Q: The target is the RNA-binding protein KhpA from Bacillaceae.

Target sequence: MGQTIELVKTLVKALVEHPEEVHVTEQVQEREVRFRLTVHPEDIRHVIGRRGRTIQAIRTVVAAAMASPGMRIHLEVHQREGVEE

Starting antibody Fv, numbered sequentially along each chain: VH: EVQLQESGPSLVKPSQTLSLTCSVTGDSDGAYILSWIRKFPGNKLEYMGYIFDEGTIYYHPSLKSRISITRDTSKNQYYLQLNSVTTEDTATYYCASDGDDVWGAGTTVTVSS VL: DIVLTQSPATLSVTPGDSVSLSCRASQSVEKLLHWYQQKSHESPRLLIKYATTLLSGIPSRFSGSGSGTDFTLSINSVETEDFGMYFCQQLYLMPYTFGGGTKLEIK

Predicted complex (target, then binder):
């Protein structure tokens, strides 16, 4: 479980020009793990890739590394959002 | 190279739904982020929301209750719906591709009785 | 939301003059600021990405500077094709926001 989030960070940091701006959060449920990823705006294209091919490859590798029957993985890329005051 | 073109009605009545299409043509390495932006009379620009090529969506909080952004990847088209429009929604609507750094030509929509 | 204040609202110049347009942010946006040009009856055209990066195909008389809260677009020796509206946009936090614009017009 904790190893999987570090794998996500490692893969994404290797693809981006601003590794210090890579942030990943994890939400675990009974049969589901959701990773919420944000990166520097310049790096969105490097993470998603043409037709989403890069992010799909990351999803495939992360899912294989979990190797947990019945567990689903969601990896979502988001732009950074302001906190309402 | 990459071209974006907005299409849809130029006149919509209050309380109706505004529906626009953004068509993407040309040699694109893919629109990574497709955004909808509108320009009000008086030159005020408002960022309405985006959809990533992989499907993740963002809506401006002030529009969240009445906006919908969708796409059809087989047609390379993107859609904006804005429900329950008022005259304050009168604007020129643009789609823009962040991956290609290009904006569409824009389409002017007037909301009037 | 991050407010961008552009000044002046209107700038009247003669071709050949050099000018500077200001954009101020209500909080730091680092260098995550774009500059656009919009001529009458045209869509916005991206000139400068990330405060200082001139896009390919944009004349070298355009330049951008600044970071944090204070940003400047400079045009060295304005040409007749440069008249129109100029907008800044921050890309630091959603929702992305735009400045109110500066109109560059012939004197």
């Amino acid at each position: 479980m904790g190893q999987t989030i570090e794998l996500v960070k490692t893969l994404v940091k290797a693809l981006v020009e601003h590794p210090e701006e890579v942030h990943v959060t994890e939400q675990v449920q009974e049969r589901e793990v959701r990773f919420r990823l944000t990166v520097h705006p310049e790096d969105i294209r490097h993470v998603i890739g043409r037709r989403g091919r890069t992010i799909q490859a990351i999803r495939t590798v992360v899912a294989a590394a979990m190797a947990s029957p019945g567990m689903r993985i969601h990896l979502e890329v988001h732009q950074r959002e302001g906190v309402e005051e | 190279e990459v071209q974006l073109q907005e299409s849809g009605p130029s006149l919509v009545k209050p309380s109706q739904t505004l529906s626009l299409t953004c068509s993407v043509t040309g040699d694109s390495d893919g629109a990574y982020i497709l955004s909808w932006i509108r320009k009000f009379p008086g030159n005020k620009l408002e960022y309405m929301g985006y959809i990533f090529d992989e499907g993740t969506i963002y809506y401006h909080p002030s529009l969240k209750s009445r906006i919908s952004i969708t796409r059809d990847t087989s047609k390379n088209q993107y859609y904006l719906q804005l429900n329950s429009v008022t005259t304050e929604d009168t604007a020129t609507y643009y789609c823009a591709s962040d991956g290609d750094d290009v904006w569409g030509a824009g389409t002017t929509v007037t909301v009037s009785s | 939301d991050i407010v961008l204040t552009q000044s002046p609202a209107t700038l009247s110049v003669t071709p050949g003059d050099s000018v500077s347009l200001s954009c101020r942010a209500s909080q730091s946006v680092e260098k995550l600021l774009h500059w656009y040009q919009q001529k009458s009856h045209e869509s916005p055209r991206l000139l400068i990405k990330y405060a200082t990066t001139l896009l390919s195909g944009i004349p070298s008389r355009f330049s951008g500077s600044g970071s944090g809260t204070d940003f400047t677009l400079s045009i060295n020796s304005v040409e007749t094709e440069d008249f129109g509206m100029y907008f800044c946009q921050q890309l630091y936090l959603m929702p992305y926001t735009f400045g109110g614009g500066t109109k560059l017009e012939i004197k």

All structures and effects on binding discussed here come from computation, not from measurement.

The first variant combines heavy Y32->L, light Y50->Q and light M94->E. What do those positions touch?

A: Heavy Y32 in CDR-H1 lies against target R45, I48, G49 and R50, and light Y50 in CDR-L2 against target E42. Light M94 in CDR-L3 contacts the target loop at Q79 and E81, with backbone hydrogen bonds to R80 and G82. The variant is expected to reduce affinity sharply. No reliable bound arrangement emerges, so the contacts cannot say which substitution is responsible.

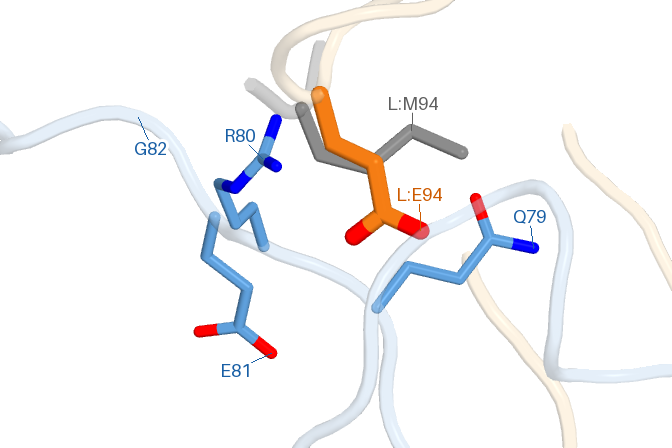
Light M94->E beside target Q79 to G82, with the old side chain gray, the new one orange and target residues blue. Here and below, any dashes link polar atoms that lie close in one sampled model; a bond that most other predictions lack is treated as absent in the text.

Q: What about heavy S28->Q, light Y92->R and light M94->H?

A: Heavy S28 in CDR-H1 grazes target R50, while light Y92 in CDR-L3 rests on target R80 and hydrogen-bonds to it through its own backbone. Light M94 holds the same loop. Together these are expected to reduce affinity. Heavy Q28 has no stable contact, light H94 keeps part of the loop grip, and the binder shifts. Light R92 puts a positive charge near target R80, so repulsion may contribute.

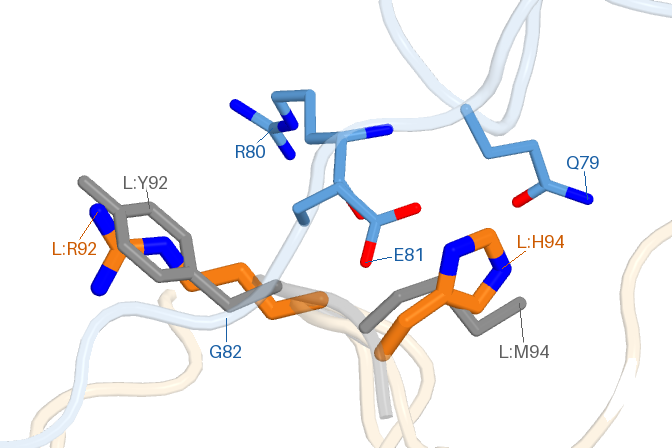
Light M94->H and Y92->R with target Q79 to G82.

Q: And heavy F52->I, G55->E and D98->E?

A: Heavy F52 in CDR-H2 touches target I44, I48, V77 and Q79. Neither heavy G55 in that loop nor heavy D98 in CDR-H3 has a steady partner. This set is expected to enhance affinity and becomes the template. Heavy I52 keeps only target I48, heavy E55 reaches target R59 and hydrogen-bonds to H74, and heavy E98 brushes target Q79. The salt bridge to target R59 passes from heavy E54 to heavy D53. Extending the interface at position 55 plausibly helps, though no substitution is isolated.

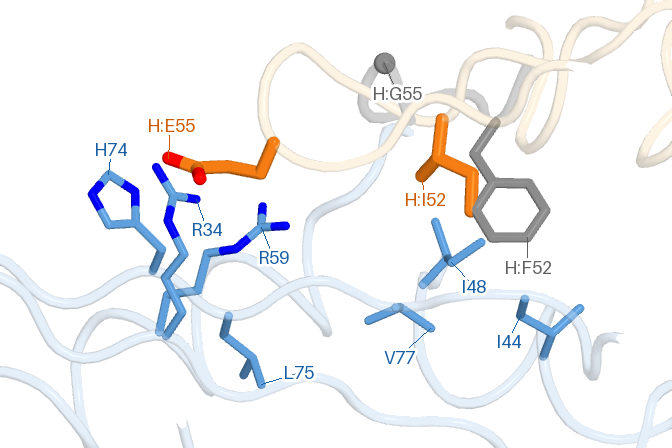
Heavy F52->I and G55->E near target I44, I48, R59, H74 and V77.

Q: How does that template respond to heavy G30->S and E55->W?

A: Heavy G30 in CDR-H1 makes no lasting contact, and heavy E55 sits on target R59 and H74. Affinity is expected to rise, so both substitutions are carried forward. Heavy S30 still has no partner, while heavy W55 covers target R59, H74 and L75. Its broad ring may suit this patch between helix and strand, since tryptophan can lie against arginine, histidine and leucine alike.

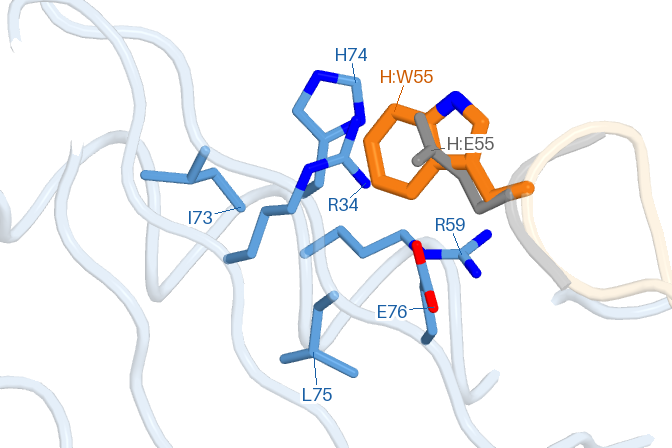
Heavy E55->W beside target R59, H74 and L75.

Q: What happens with heavy Y32->F, W55->G and Y58->S?

A: Heavy Y32 now rests on the target helix at I44, R45 and I48, heavy W55 covers the R59 patch, and heavy Y58 in CDR-H2 touches target E81. A large reduction in affinity is expected. Heavy F32 and G55 both lose touch with the target, although heavy S58 hydrogen-bonds to target E81. Giving up several aromatic contacts at once is a likely cause.

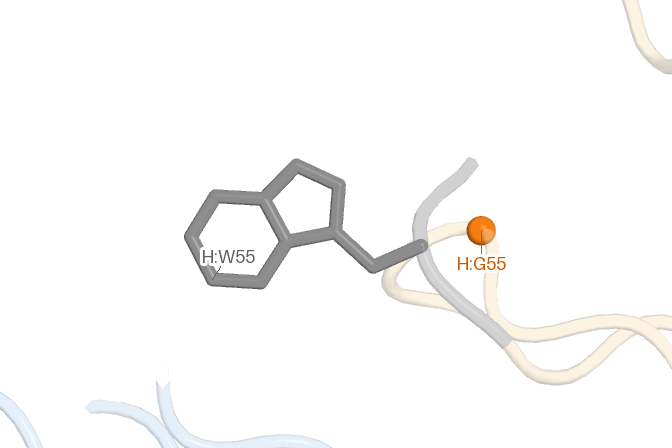
Heavy W55->G, with the old binder laid onto the new pose and no target residue close enough to draw.

Q: Take heavy E98->Q alone.

A: Heavy E98 only skims target Q79. Replacing its acid with an amide is expected to reduce affinity. Heavy Q98 gains a hydrogen bond to target Q79, but heavy Y32 loses target I44 and heavy I33 loses target Q79. Those losses also occur in variants with little predicted change, so the contacts leave this result unexplained.

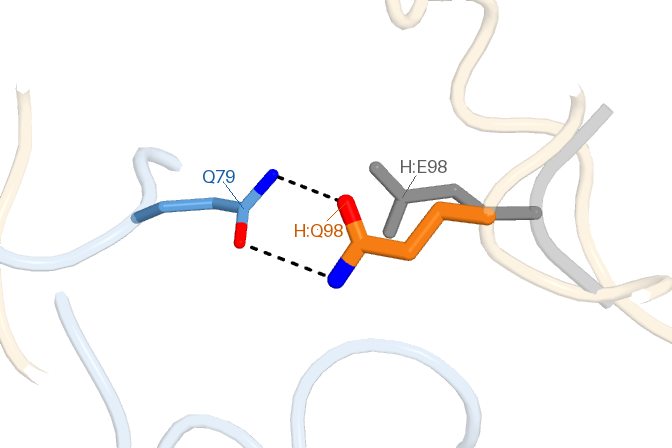
Heavy E98->Q beside target Q79.

Q: What of heavy Y50->A with light L32->D?

A: Heavy Y50 in CDR-H2 lies against target Q79 and hydrogen-bonds to its backbone. Light L32 in CDR-L1 covers target H40, P41 and E42, at the start of a helix. The pair is expected to reduce affinity greatly. Heavy A50 no longer reaches the target, while light D32 gains a hydrogen bond to target H40 and a salt bridge to R80. These polar links apparently cannot replace the lost packing and tyrosine hydrogen bond.

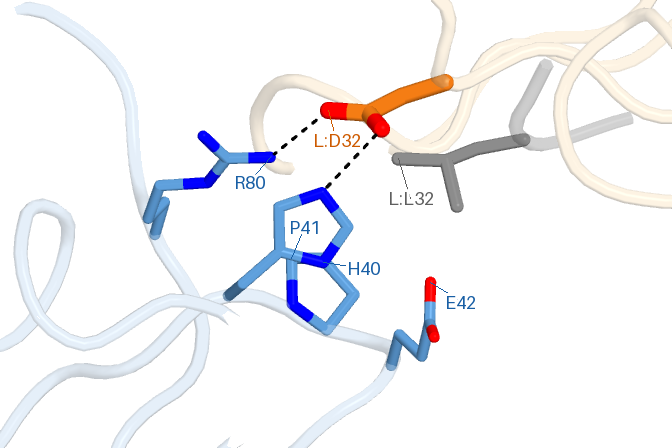
Light L32->D with target H40, P41, E42 and R80.

Q: How do light V29->I and L93->Q fare?

A: Light V29 in CDR-L1 has no steady contact, and light L93 in CDR-L3 lies along target R80, E81 and G82. Expected affinity stays about the same, and the template is kept. Light I29 remains out of contact, while light Q93 retains target E81 and G82. This polar stretch seems to accept a polar neighbor as readily as leucine.

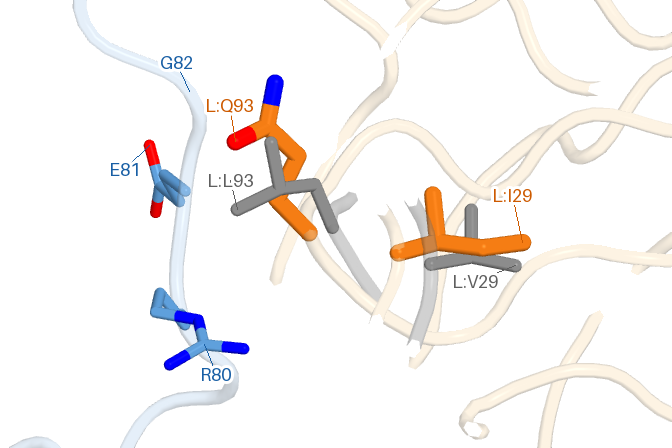
Light L93->Q and V29->I, shown with target R80, E81 and G82.

Q: Consider heavy Y50->I and light Y92->D.

A: Both tyrosines hold the same target loop, heavy Y50 at Q79 and light Y92 at R80. The prediction is for much lower affinity. Heavy I50 hardly reaches target Q79 and has no hydroxyl to bond with its backbone. Light D92 forms a salt bridge to target R80 but gives up the packing and backbone hydrogen bond. Charge pairing appears a poor exchange for what the two rings provide.

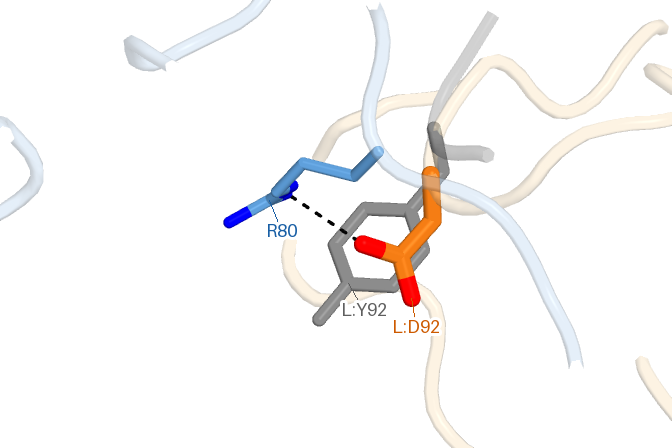
Light Y92->D beside target R80.

Q: And heavy I33->L by itself?

A: Heavy I33 in CDR-H1 touches target I44 and Q79. No real change in affinity is expected, and isoleucine stays. Heavy L33 makes only glancing contact with target Q79, which suggests that close packing here is not essential.

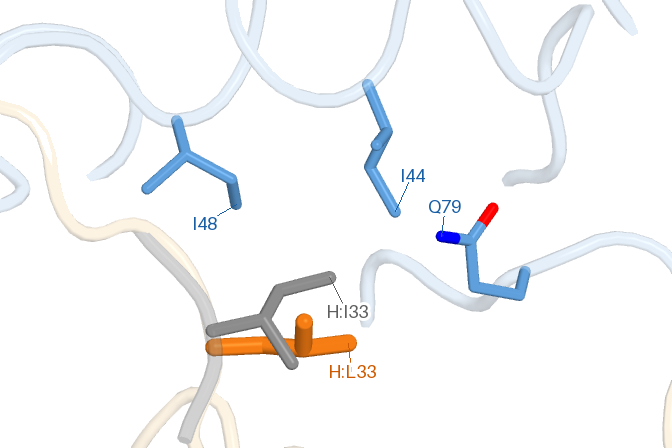
Heavy I33->L with target I44, I48 and Q79.

Q: What about heavy Y32->R, heavy W55->S and light Y92->F?

A: Heavy Y32 covers target I44, R45 and I48, heavy W55 covers target R59, H74 and L75, and light Y92 holds target R80. Affinity is expected to remain roughly level, so the template stands. Light F92 preserves both interactions with target R80, suggesting the hydroxyl is dispensable. Heavy R32 loses contact, but heavy S55 hydrogen-bonds to target R59, heavy S28 and S30 bond to target R51, and heavy A31 meets target R45. These gains may offset the two lost rings.

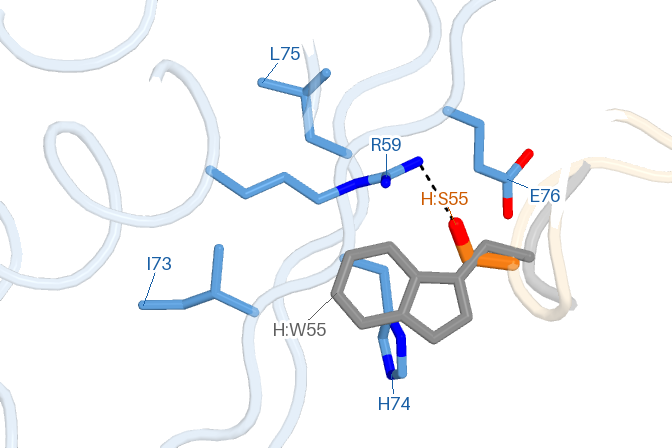
Heavy W55->S near target R59, H74 and L75.

Q: What follows from heavy S30->F with heavy Y32->F?

A: Heavy S30 has no regular partner, while heavy Y32 lies on the target helix from I44 to I48. This combination is expected to reduce affinity. Heavy F30 just grazes target R50 and R51, and heavy F32 leaves the helix, where heavy A31 moves in. Heavy D29 also loses its salt bridge to target R51. CDR-H1 seems to rearrange without enough compensation.

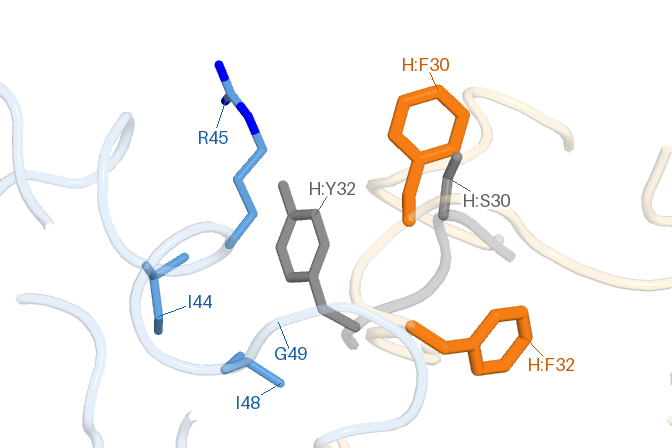
Heavy Y32->F and S30->F with target I44, R45, I48 and G49.

Q: How about light L32->M and L91->W?

A: Light L32 covers target H40, P41 and E42, and light L91 in CDR-L3 has slight contact with target P41. Expected affinity falls steeply. Light M32 keeps the same partners, and light W91 merely brushes target P41 and Q79. The contacts do not explain so large a drop, though the tryptophan's bulk could be hard to accommodate.

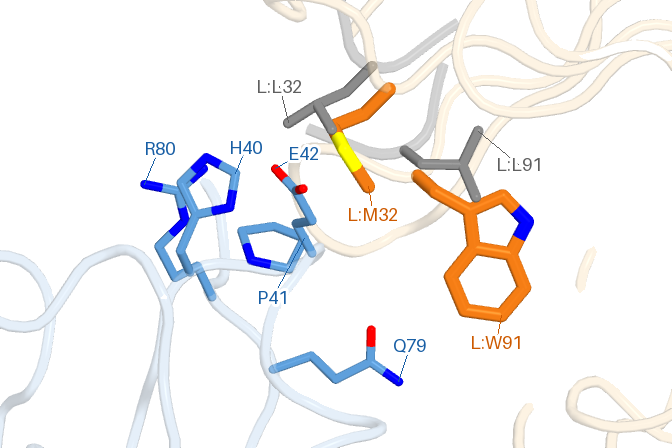
Light L32->M and L91->W near target H40, P41, E42, Q79 and R80.

Q: What do heavy Y50->W, light E30->K and light Y92->L do?

A: The tyrosines hold target Q79 and R80 respectively, and light E30 in CDR-L1 hydrogen-bonds to target H40. The variant is expected to reduce affinity substantially. The binder shifts, bringing heavy W50 onto target I48 and light L92 onto target E42, while light K30 forms salt bridges with target E17 and E42. Losing both tyrosine holds on the loop probably outweighs the new charge pairs.

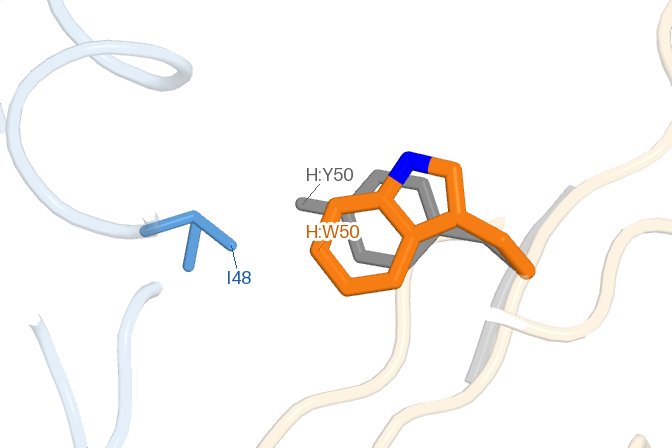
Heavy Y50->W with target I48, the old binder laid onto the new pose.

Q: And the single substitution heavy T56->S?

A: Heavy T56 in CDR-H2 leans on H78 in the target strand. Removing its methyl group is expected to enhance affinity, and this becomes the template. Heavy S56 sits against target V77 and hydrogen-bonds to its backbone, while heavy Y50 gains a hydrogen bond to target H78. Threonine makes that V77 bond in several other variants, so the benefit may lie in how the smaller residue lets the loop settle against the strand.

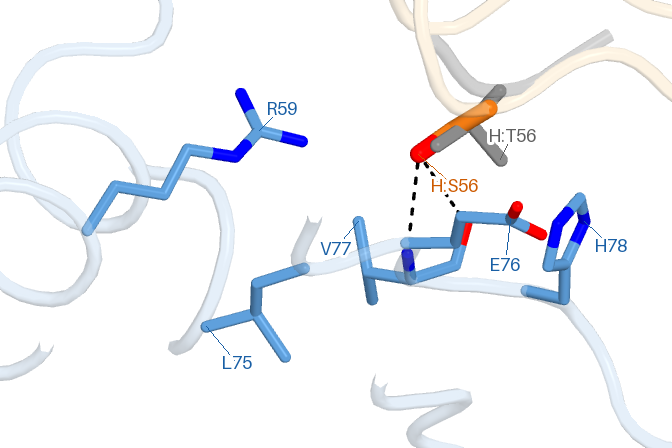
Heavy T56->S beside target V77 and H78.

Q: What about light L32->E?

A: Light L32 still covers target H40, P41 and E42. Affinity is expected to be essentially unchanged, and leucine is retained. Light E32 keeps contact with target P41 and E42, despite sharing the latter's negative charge. Its carbon stem may supply enough packing.

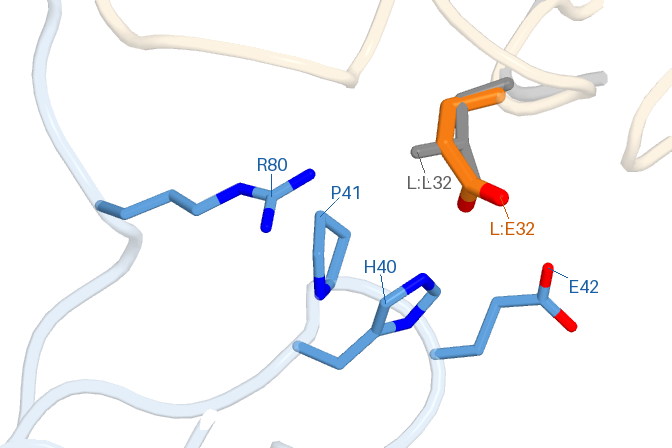
Light L32->E with target H40, P41, E42 and R80.

Q: And heavy D53->G?

A: Heavy D53 in CDR-H2 forms a salt bridge with R59 on a target helix. The substitution is expected to reduce affinity. Heavy G53 contacts nothing steadily, heavy E54 takes over the salt bridge, and heavy Y50 loses its bond to target H78. The aspartate may therefore help position the loop, which glycine would leave more flexible.

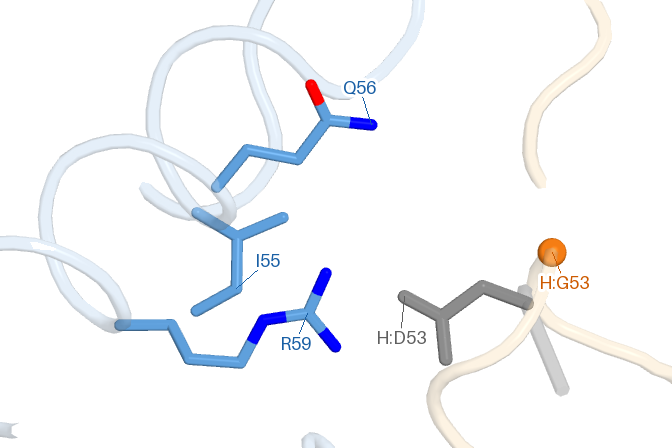
Heavy D53->G near target I55, Q56 and R59.

Q: Which design is best overall?

A: It is the template carrying heavy G30->S, F52->I, G55->W, T56->S and D98->E, with the light chain unchanged. Its interface is confidently modelled, and its expected affinity is far above that of the start.

Final sequence: VH: EVQLQESGPSLVKPSQTLSLTCSVTGDSDSAYILSWIRKFPGNKLEYMGYIIDEWSIYYHPSLKSRISITRDTSKNQYYLQLNSVTTEDTATYYCASEGDDVWGAGTTVTVSS VL: DIVLTQSPATLSVTPGDSVSLSCRASQSVEKLLHWYQQKSHESPRLLIKYATTLLSGIPSRFSGSGSGTDFTLSINSVETEDFGMYFCQQLYLMPYTFGGGTKLEIK

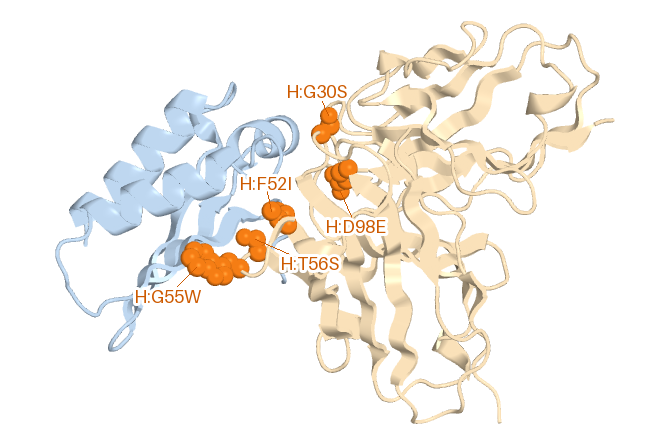
The whole final complex, with the target pale blue, the binder pale orange and side chains that differ from the start as orange spheres.

Q: What does this target want from a binder?

A: The predictions favor a firm hold on the target loop from Q79 to G82. That means tyrosine at heavy 50, tyrosine or phenylalanine at light 92, and the backbone hydrogen bonds of light M94, although these positions are only ever changed alongside others.

In CDR-H2 they favor isoleucine at heavy 52 against target I48 and V77, aspartate at heavy 53 for target R59, and a small hydroxyl side chain at heavy 56 against the strand. Tryptophan at heavy 55 and tyrosine at heavy 32 supply broad packing, though other contacts seem able to compensate for them. Heavy D29 pairs with target R50 and R51, and heavy 98 prefers glutamate to glutamine. Heavy 33 accepts leucine, light 93 glutamine and light 32 glutamate.

The predictions argue against positive charge beside target R80, glycine at heavy 53, and trading the aromatic contacts on the target loop for salt bridges.